Mutations at the interface between a nanobody and a Penicillium thioesterase domain

The target was a thioesterase domain-containing protein from Penicillium, possibly a single domain of the full chain. The site consisted of strands and adjoining loops, with hydrophobic side chains lying among charged ones. All structures and binding changes described here were computed, not observed experimentally.

Target sequence: MMNSLLQGYRPTFKPHPLGREAESLLLLSPAQQMCYYNGKLFGGYIALLMDRIIADCCKPAVTAYLNTSYLQSVPPTAPILLRAWPDRVEGRKIFLKGSLQIPGKASQDWIEAVKTEALFIGPKDPE

Starting nanobody sequence: QVQLQESGGGLVQPGGSLRLSCAASGRTFGIILISWFRQAPGKEREFVAVARVANGQTFYADSVQGRFTVSRDDAKNTVYLQMNSLKPEDTAVYYCAIKKEEPPGTTKTYWGQGTQVTVSS

The predicted pose of the binder on its target:
């Protein structure tokens, strides 16, 4: 069920000049700890999480593309900070950015393990 | 722009308890995460605990789950780490850190100077 894939996902929002920012801190349950390779969270599942946090900035707009960069592997047991915000708006085109951060090792800050640049399309006419 | 001061460290016997404090001052608007990290001699700094400001969620490293608790006093801009059932392997310098949104879409982490916790007979 899609709801179990988002267990613990609890976004909060802040105003942004172009709409709103979204943010969620998430610790995956064992059932969500999908690894195609040992110790590395499945990239397809990561893309699902990125699509969701970005969509929450601009509902009811729909995804046109997600250009996702996997900068470092994500341990399935790490706390995950998801953040998304609008970058620019051109008519119905809403350009957004997303970030997945995890705690770093050795003097490192929380690090950005995944970044996404996305385009979402707003509705033509509200129903 | 934000200053963090940890306190409350010290020497304690195995099985004992300590409460660490992290007082924040300066420009404290926009804090999104408050975290504790620790570094034992000769080891890399490791994540211990995080609290989310927006809704009070907390998460812990497996090694401390069930023994450590994060809490906050927003009136004092202070975060606490209650450490119970301490073990020699908990010996480390403990750092608090905050992640703050400064302009929208950009975040920065500020670190405290650390407080020593020693668990020994």

Numbering runs sequentially along each chain, not by an antibody scheme. In the starting model, binder L33, V50 and F59 covered a hydrophobic patch that included target L25, L81 and W110. Binder R52 paired with target E23, while CDR3 met target K14, R83, Q101 and D109. Each variant was made from, and compared with, the best design so far, called the reference.

(1) T107P replaced a CDR3 threonine that only grazed target R83 and Q101. The variant was a slightly to moderately altered loop, and a poorer predicted binder. Proline packed on target R83, but that residue's salt bridge with binder E101 disappeared, possibly because the rigid ring repositioned CDR3.

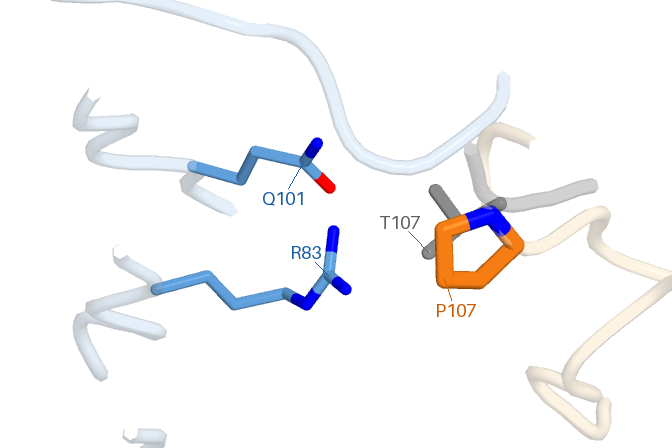
T107P near target R83 and Q101, with the old side chain in gray, the new one in orange and target residues in blue. Throughout, dashed lines are the polar contacts of just the one model drawn; the text follows the consensus of the predictions, so the two can differ.

(2) K99H+T109W altered CDR3, where K99 had formed a salt bridge with target D109, hydrogen-bonded to Q101 and packed on W110, and binder T109 had hydrogen-bonded to target D109. The pair was predicted to weaken binding greatly. No reliable pose emerged, so crowding by the rings was only a possible explanation.

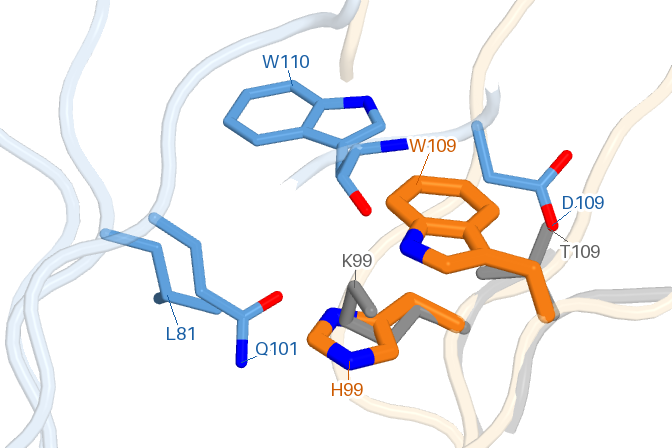
K99H+T109W beside target L81, Q101, D109 and W110.

(3) F59W+K99R+P104S+T107I changed K99, the CDR2 phenylalanine lying on target L25, L26 and L27, and CDR3 residues with only marginal contacts. This variant was expected to be a much weaker binder and could not be placed confidently. Keeping an aromatic ring at 59 and a positive charge at 99 was evidently insufficient in this combination.

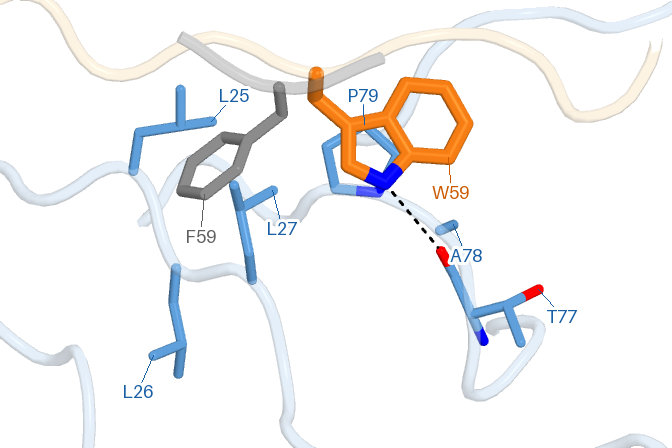
F59W with target L25, L26, L27 and P79.

(4) In S35M+P104W, the CDR1 serine had hydrogen-bonded to target W110, and the proline had brushed target H16 and E21. The result was a far poorer predicted binder, with an uncertain pose. Methionine lacks the hydroxyl and both replacements add bulk, but their effects could not be separated.

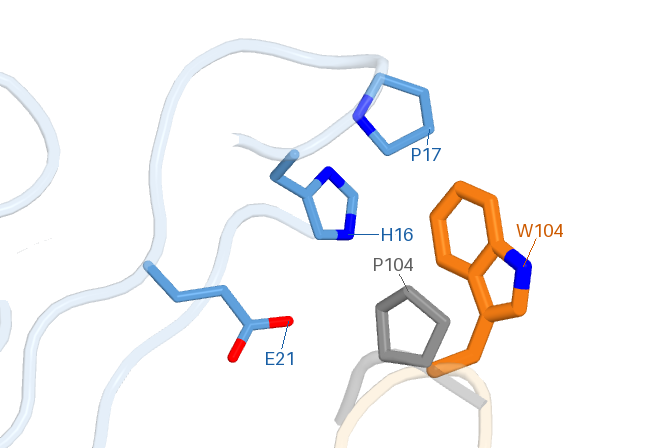
P104W near target H16, P17 and E21.

(5) F59M+T107V replaced the ring on target L25–L27 and the threonine near target R83. Predicted binding weakened sharply, and no dependable complex was obtained. A flexible methionine may cover the leucines less well than a flat ring, although valine could also have disturbed CDR3.

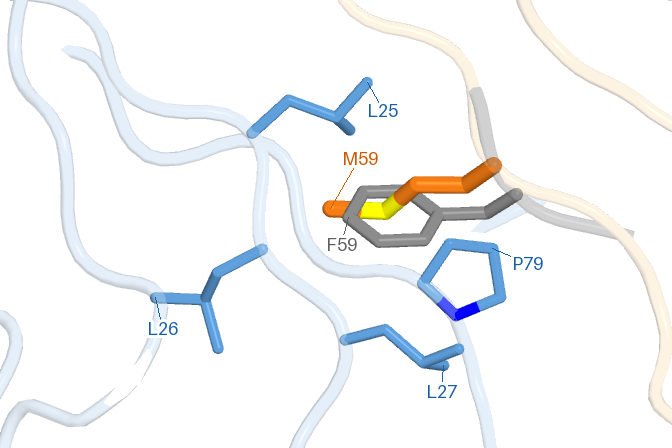
F59M against target L25, L26, L27 and P79.

(6) V50Y+R52N+F59L+K99Y altered the core contacts. Besides F59 and K99, it replaced V50, which packed on target L25 and W110, and R52, which paired with target E23 and hydrogen-bonded to T12 and the backbone of R10 and E23. A much weaker binder was expected. The pose was unresolved; tyrosines on either side of target W110 may have lacked room.

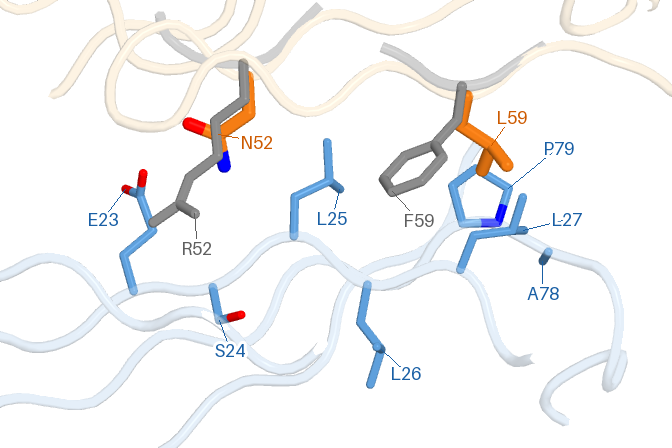
R52N+F59L laid onto the reference pose, with target E23–L27 and P79.

(7) L33R+R52S+F59D+K99L again changed R52, F59 and K99, along with the CDR1 leucine that packed on target L81 and W110. The combination was predicted to weaken binding severely and yielded no trustworthy pose. Charges placed against the hydrophobic patch were a plausible cause, since burying them costs hydration.

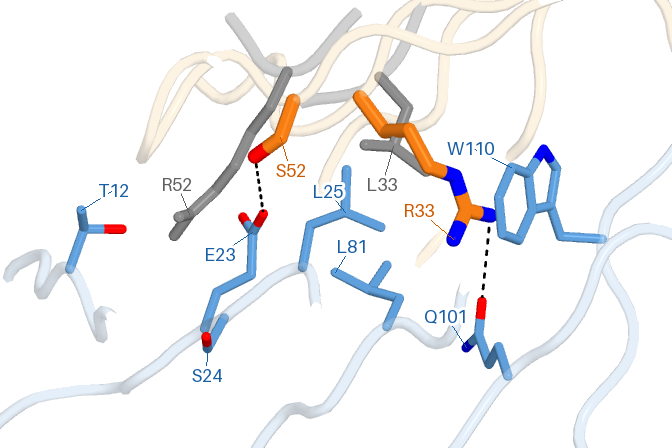
R52S+L33R with target E23, L25, L81 and W110.

(8) R52H alone replaced the arginine that lay along target T12 and E23–L25 and formed the salt bridge with E23. It was a far better predicted binder and became the reference. Histidine hydrogen-bonded to target E23 and still packed on T12, E23 and L25. Binder N55 gained hydrogen bonds and packing with target R10, while binder S35 and Q57 lost their bonds to target W110 and L25, respectively. The compact ring probably let CDR2 settle differently while still giving the glutamate a polar partner.

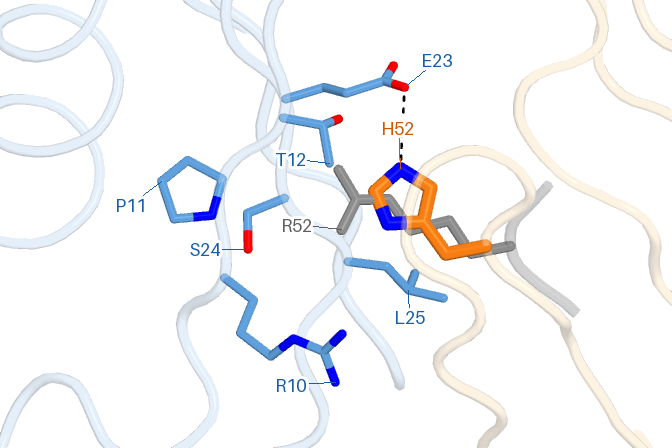
R52H among target R10, T12, E23, S24 and L25.

(9) N55D+Q57V+G105S+T109N spanned CDR2 and CDR3. Binder N55 and Q57 had hydrogen-bonded around target R10 and G8, G105 had made little contact, and T109 had bonded to target D109. The set was predicted to strengthen binding and was carried forward. D55 and V57 packed on target R10 without those hydrogen bonds. S105 packed on target W85 and made a backbone hydrogen bond with Q101, while N109 bonded to target D109 and W110. Firmer anchoring of CDR3 may have outweighed the losses, which included the salt bridge from binder E101 to target R83, but no mutation was isolated.

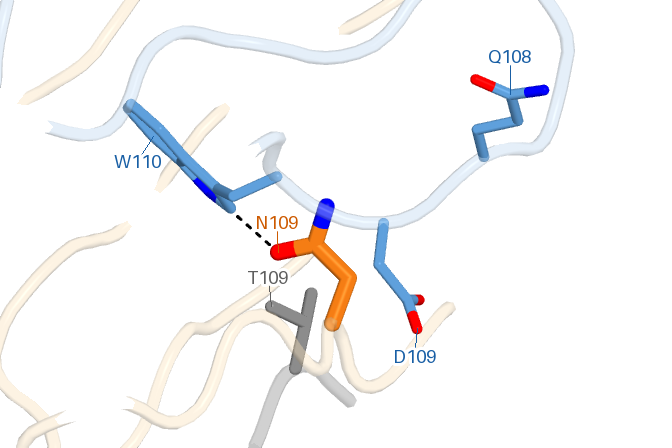
T109N beside target Q108, D109 and W110.

(10) V57F+T107Y enlarged the valine on target R10 and a threonine that now packed on target W110 and E112 and shared a backbone hydrogen bond with W110. This was a much poorer predicted binder. The pose shifted: F57 stayed on target R10, but Y107 bonded to target R83, and binder I32 lost its packing on target E23 and R83. The tyrosine may not have fitted the threonine's place.

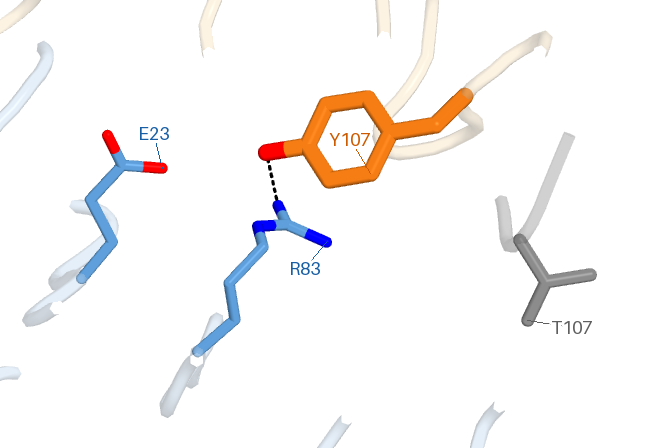
V57F+T107Y shown at position 107 with target E23 and R83, the old binder laid onto the new pose.

(11) S35I+D55E+E101P+P104Y replaced S35 near target W110, D55 on target R10, E101 with its salt bridge to target K14, and P104 on target W85. Both E101 and P104 had made backbone hydrogen bonds with target R83. Binding was predicted to weaken greatly, and the pose became unreliable. Proline at 101 would remove both a charge and a backbone donor, one possible cause among several.

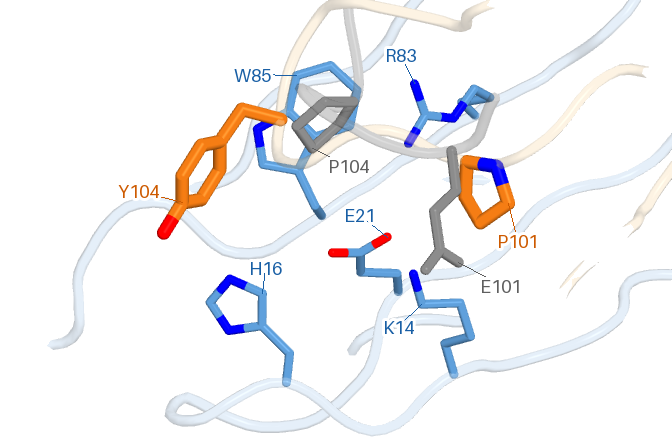
P104Y+E101P near target K14, E21, R83 and W85.

(12) P104S+S105G changed the CDR3 residues that packed on target W85 and made backbone hydrogen bonds with target R83 and Q101. The variant was expected to be a weaker binder. S104 kept no consistent contact and G105 merely skimmed target R83, suggesting that a more flexible loop had slipped off W85.

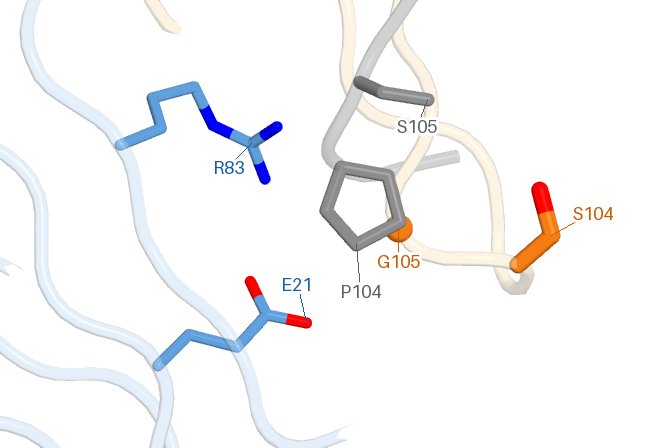
S105G+P104S near target E21 and R83, with the old binder laid onto the new pose.

(13) K99L+T106G replaced the lysine, which now packed on target L81 and W110 and hydrogen-bonded to Q101, and a threonine with a backbone bond to target Q101. A better predicted binder resulted and became the reference. L99 packed on target W110, while G106 made no lasting contact. Binder S35 regained its bond to target W110, and binder I32 and F37 gained packing on target L81 and Q108, respectively. Leucine may have suited the indole better than a charged chain, though glycine could have contributed. K99L had also appeared in variant 7, so any benefit depended on context.

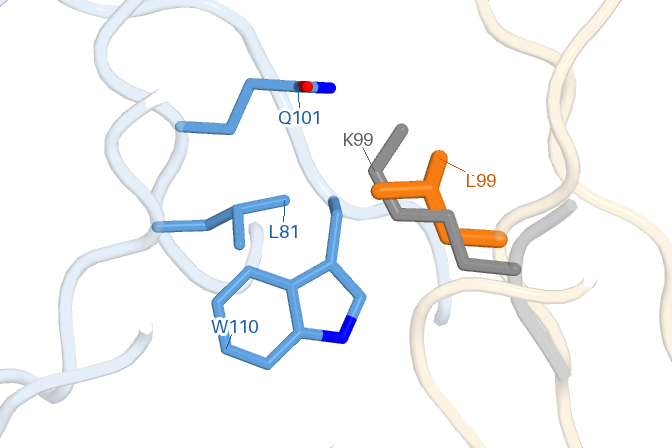
K99L beside target L81, Q101 and W110.

(14) F59E alone exchanged the ring covering target L25, L26 and L27 for a carboxylate. It was predicted to weaken binding. Glutamate touched only target L27, consistent with this stretch preferring a broad nonpolar partner.

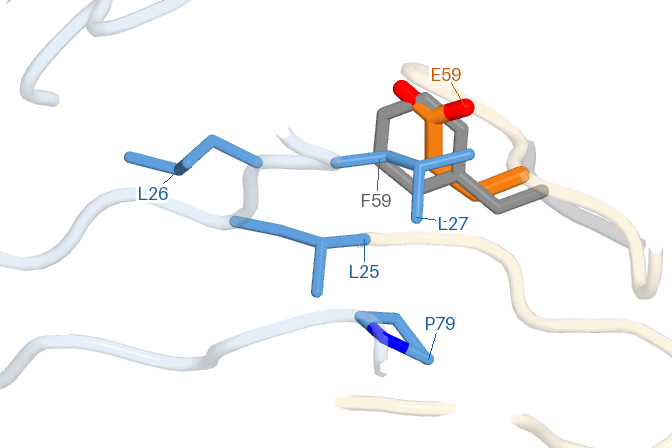
F59E against target L25, L26, L27 and P79.

(15) L33F+V50W+A97T+N109W enlarged L33 and V50, both on target L25 and W110, A97 at the edge of target Q108, and N109, which bonded to the backbone of target W110. The variant was expected to be a far weaker binder. No convincing pose was found, perhaps because the added rings overfilled the space around target W110.

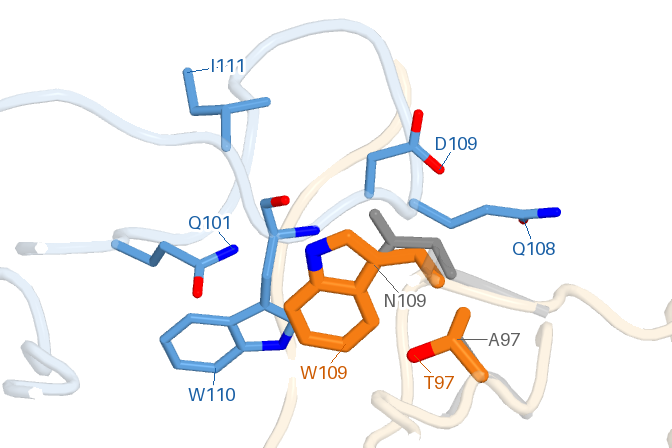
N109W+A97T laid onto the reference pose, with target Q101, Q108, D109 and W110.

(16) I32M+L33Q+A97E+S105T changed I32 on target L81 and R83, L33 on the hydrophobic patch, A97 near target Q108, and S105 on target W85. It proved a much poorer predicted binder and lacked a credible pose. Polar glutamine may have suited the patch badly, but the other mutations confounded that reading.

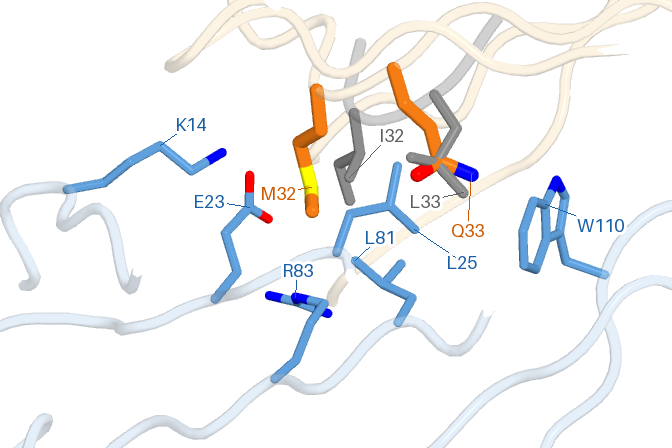
L33Q+I32M with target L25, L81, R83 and W110.

(17) I32Q+D55V+L99F+N109T replaced binder residues that packed on target L81 and R83, T12, W110 and D109, respectively. Together they were predicted to weaken binding markedly, leaving the pose in doubt. Polarity at 32 or bulk at 99 might have been responsible; threonine at 109 had been accommodated in earlier references.

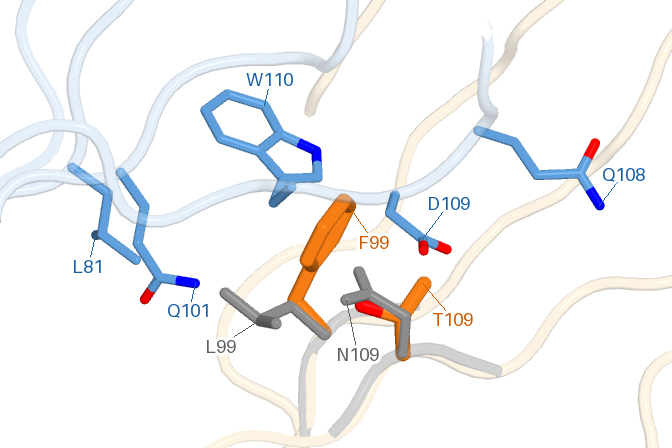
L99F+N109T laid onto the reference pose, with target L81, Q101, D109 and W110.

(18) A54K lengthened a CDR2 alanine that rested on target T12. Predicted binding was essentially unchanged, and the reference was retained. Lysine also packed on target T12 and gained no salt bridge, so its charge probably remained in solvent.

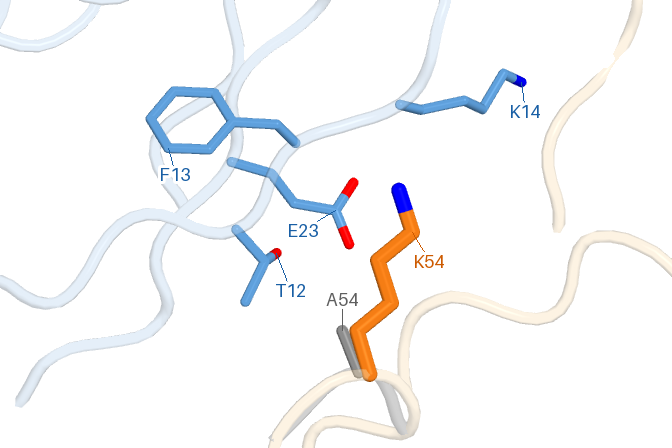
A54K near target T12, F13, K14 and E23.

The best design was variant 13, carrying R52H+N55D+Q57V+K99L+G105S+T106G+T109N. It was a far better predicted binder than the start, with a confidently modelled interface.

Final nanobody sequence: QVQLQESGGGLVQPGGSLRLSCAASGRTFGIILISWFRQAPGKEREFVAVAHVADGVTFYADSVQGRFTVSRDDAKNTVYLQMNSLKPEDTAVYYCAILKEEPPSGTKNYWGQGTQVTVSS

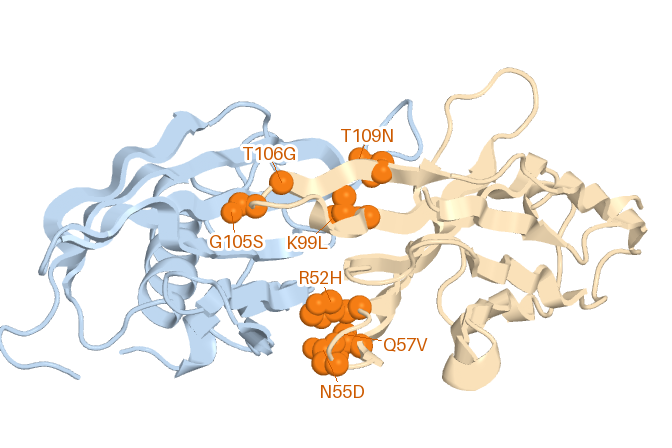
The final complex, with the target in pale blue, the binder in pale orange and side chains that differ from the start as orange spheres.

Overall, the predictions favored moderately sized aliphatic residues at binder positions 32, 33, 50 and 99 over target L25, L81 and W110, with a small hydrogen-bonding serine at 35 and phenylalanine at 59 across target L25–L27. Framework F37, R45 and F47 extended the interface over target P79, P103 and Q108. The clearest single preference was histidine over arginine at binder 52, facing target E23, whereas 54 tolerated a long charged chain. In CDR3, the favored arrangement had E101 paired with target K14, P104 preceding S105 on target W85, threonine at 107, and asparagine at 109 bonding to the target W110 backbone. The predictions argued against charge on the leucine patch, added bulk around target W110, replacing binder T107 and loosening the loop at 104–105, although most of these warnings rested on combined mutations.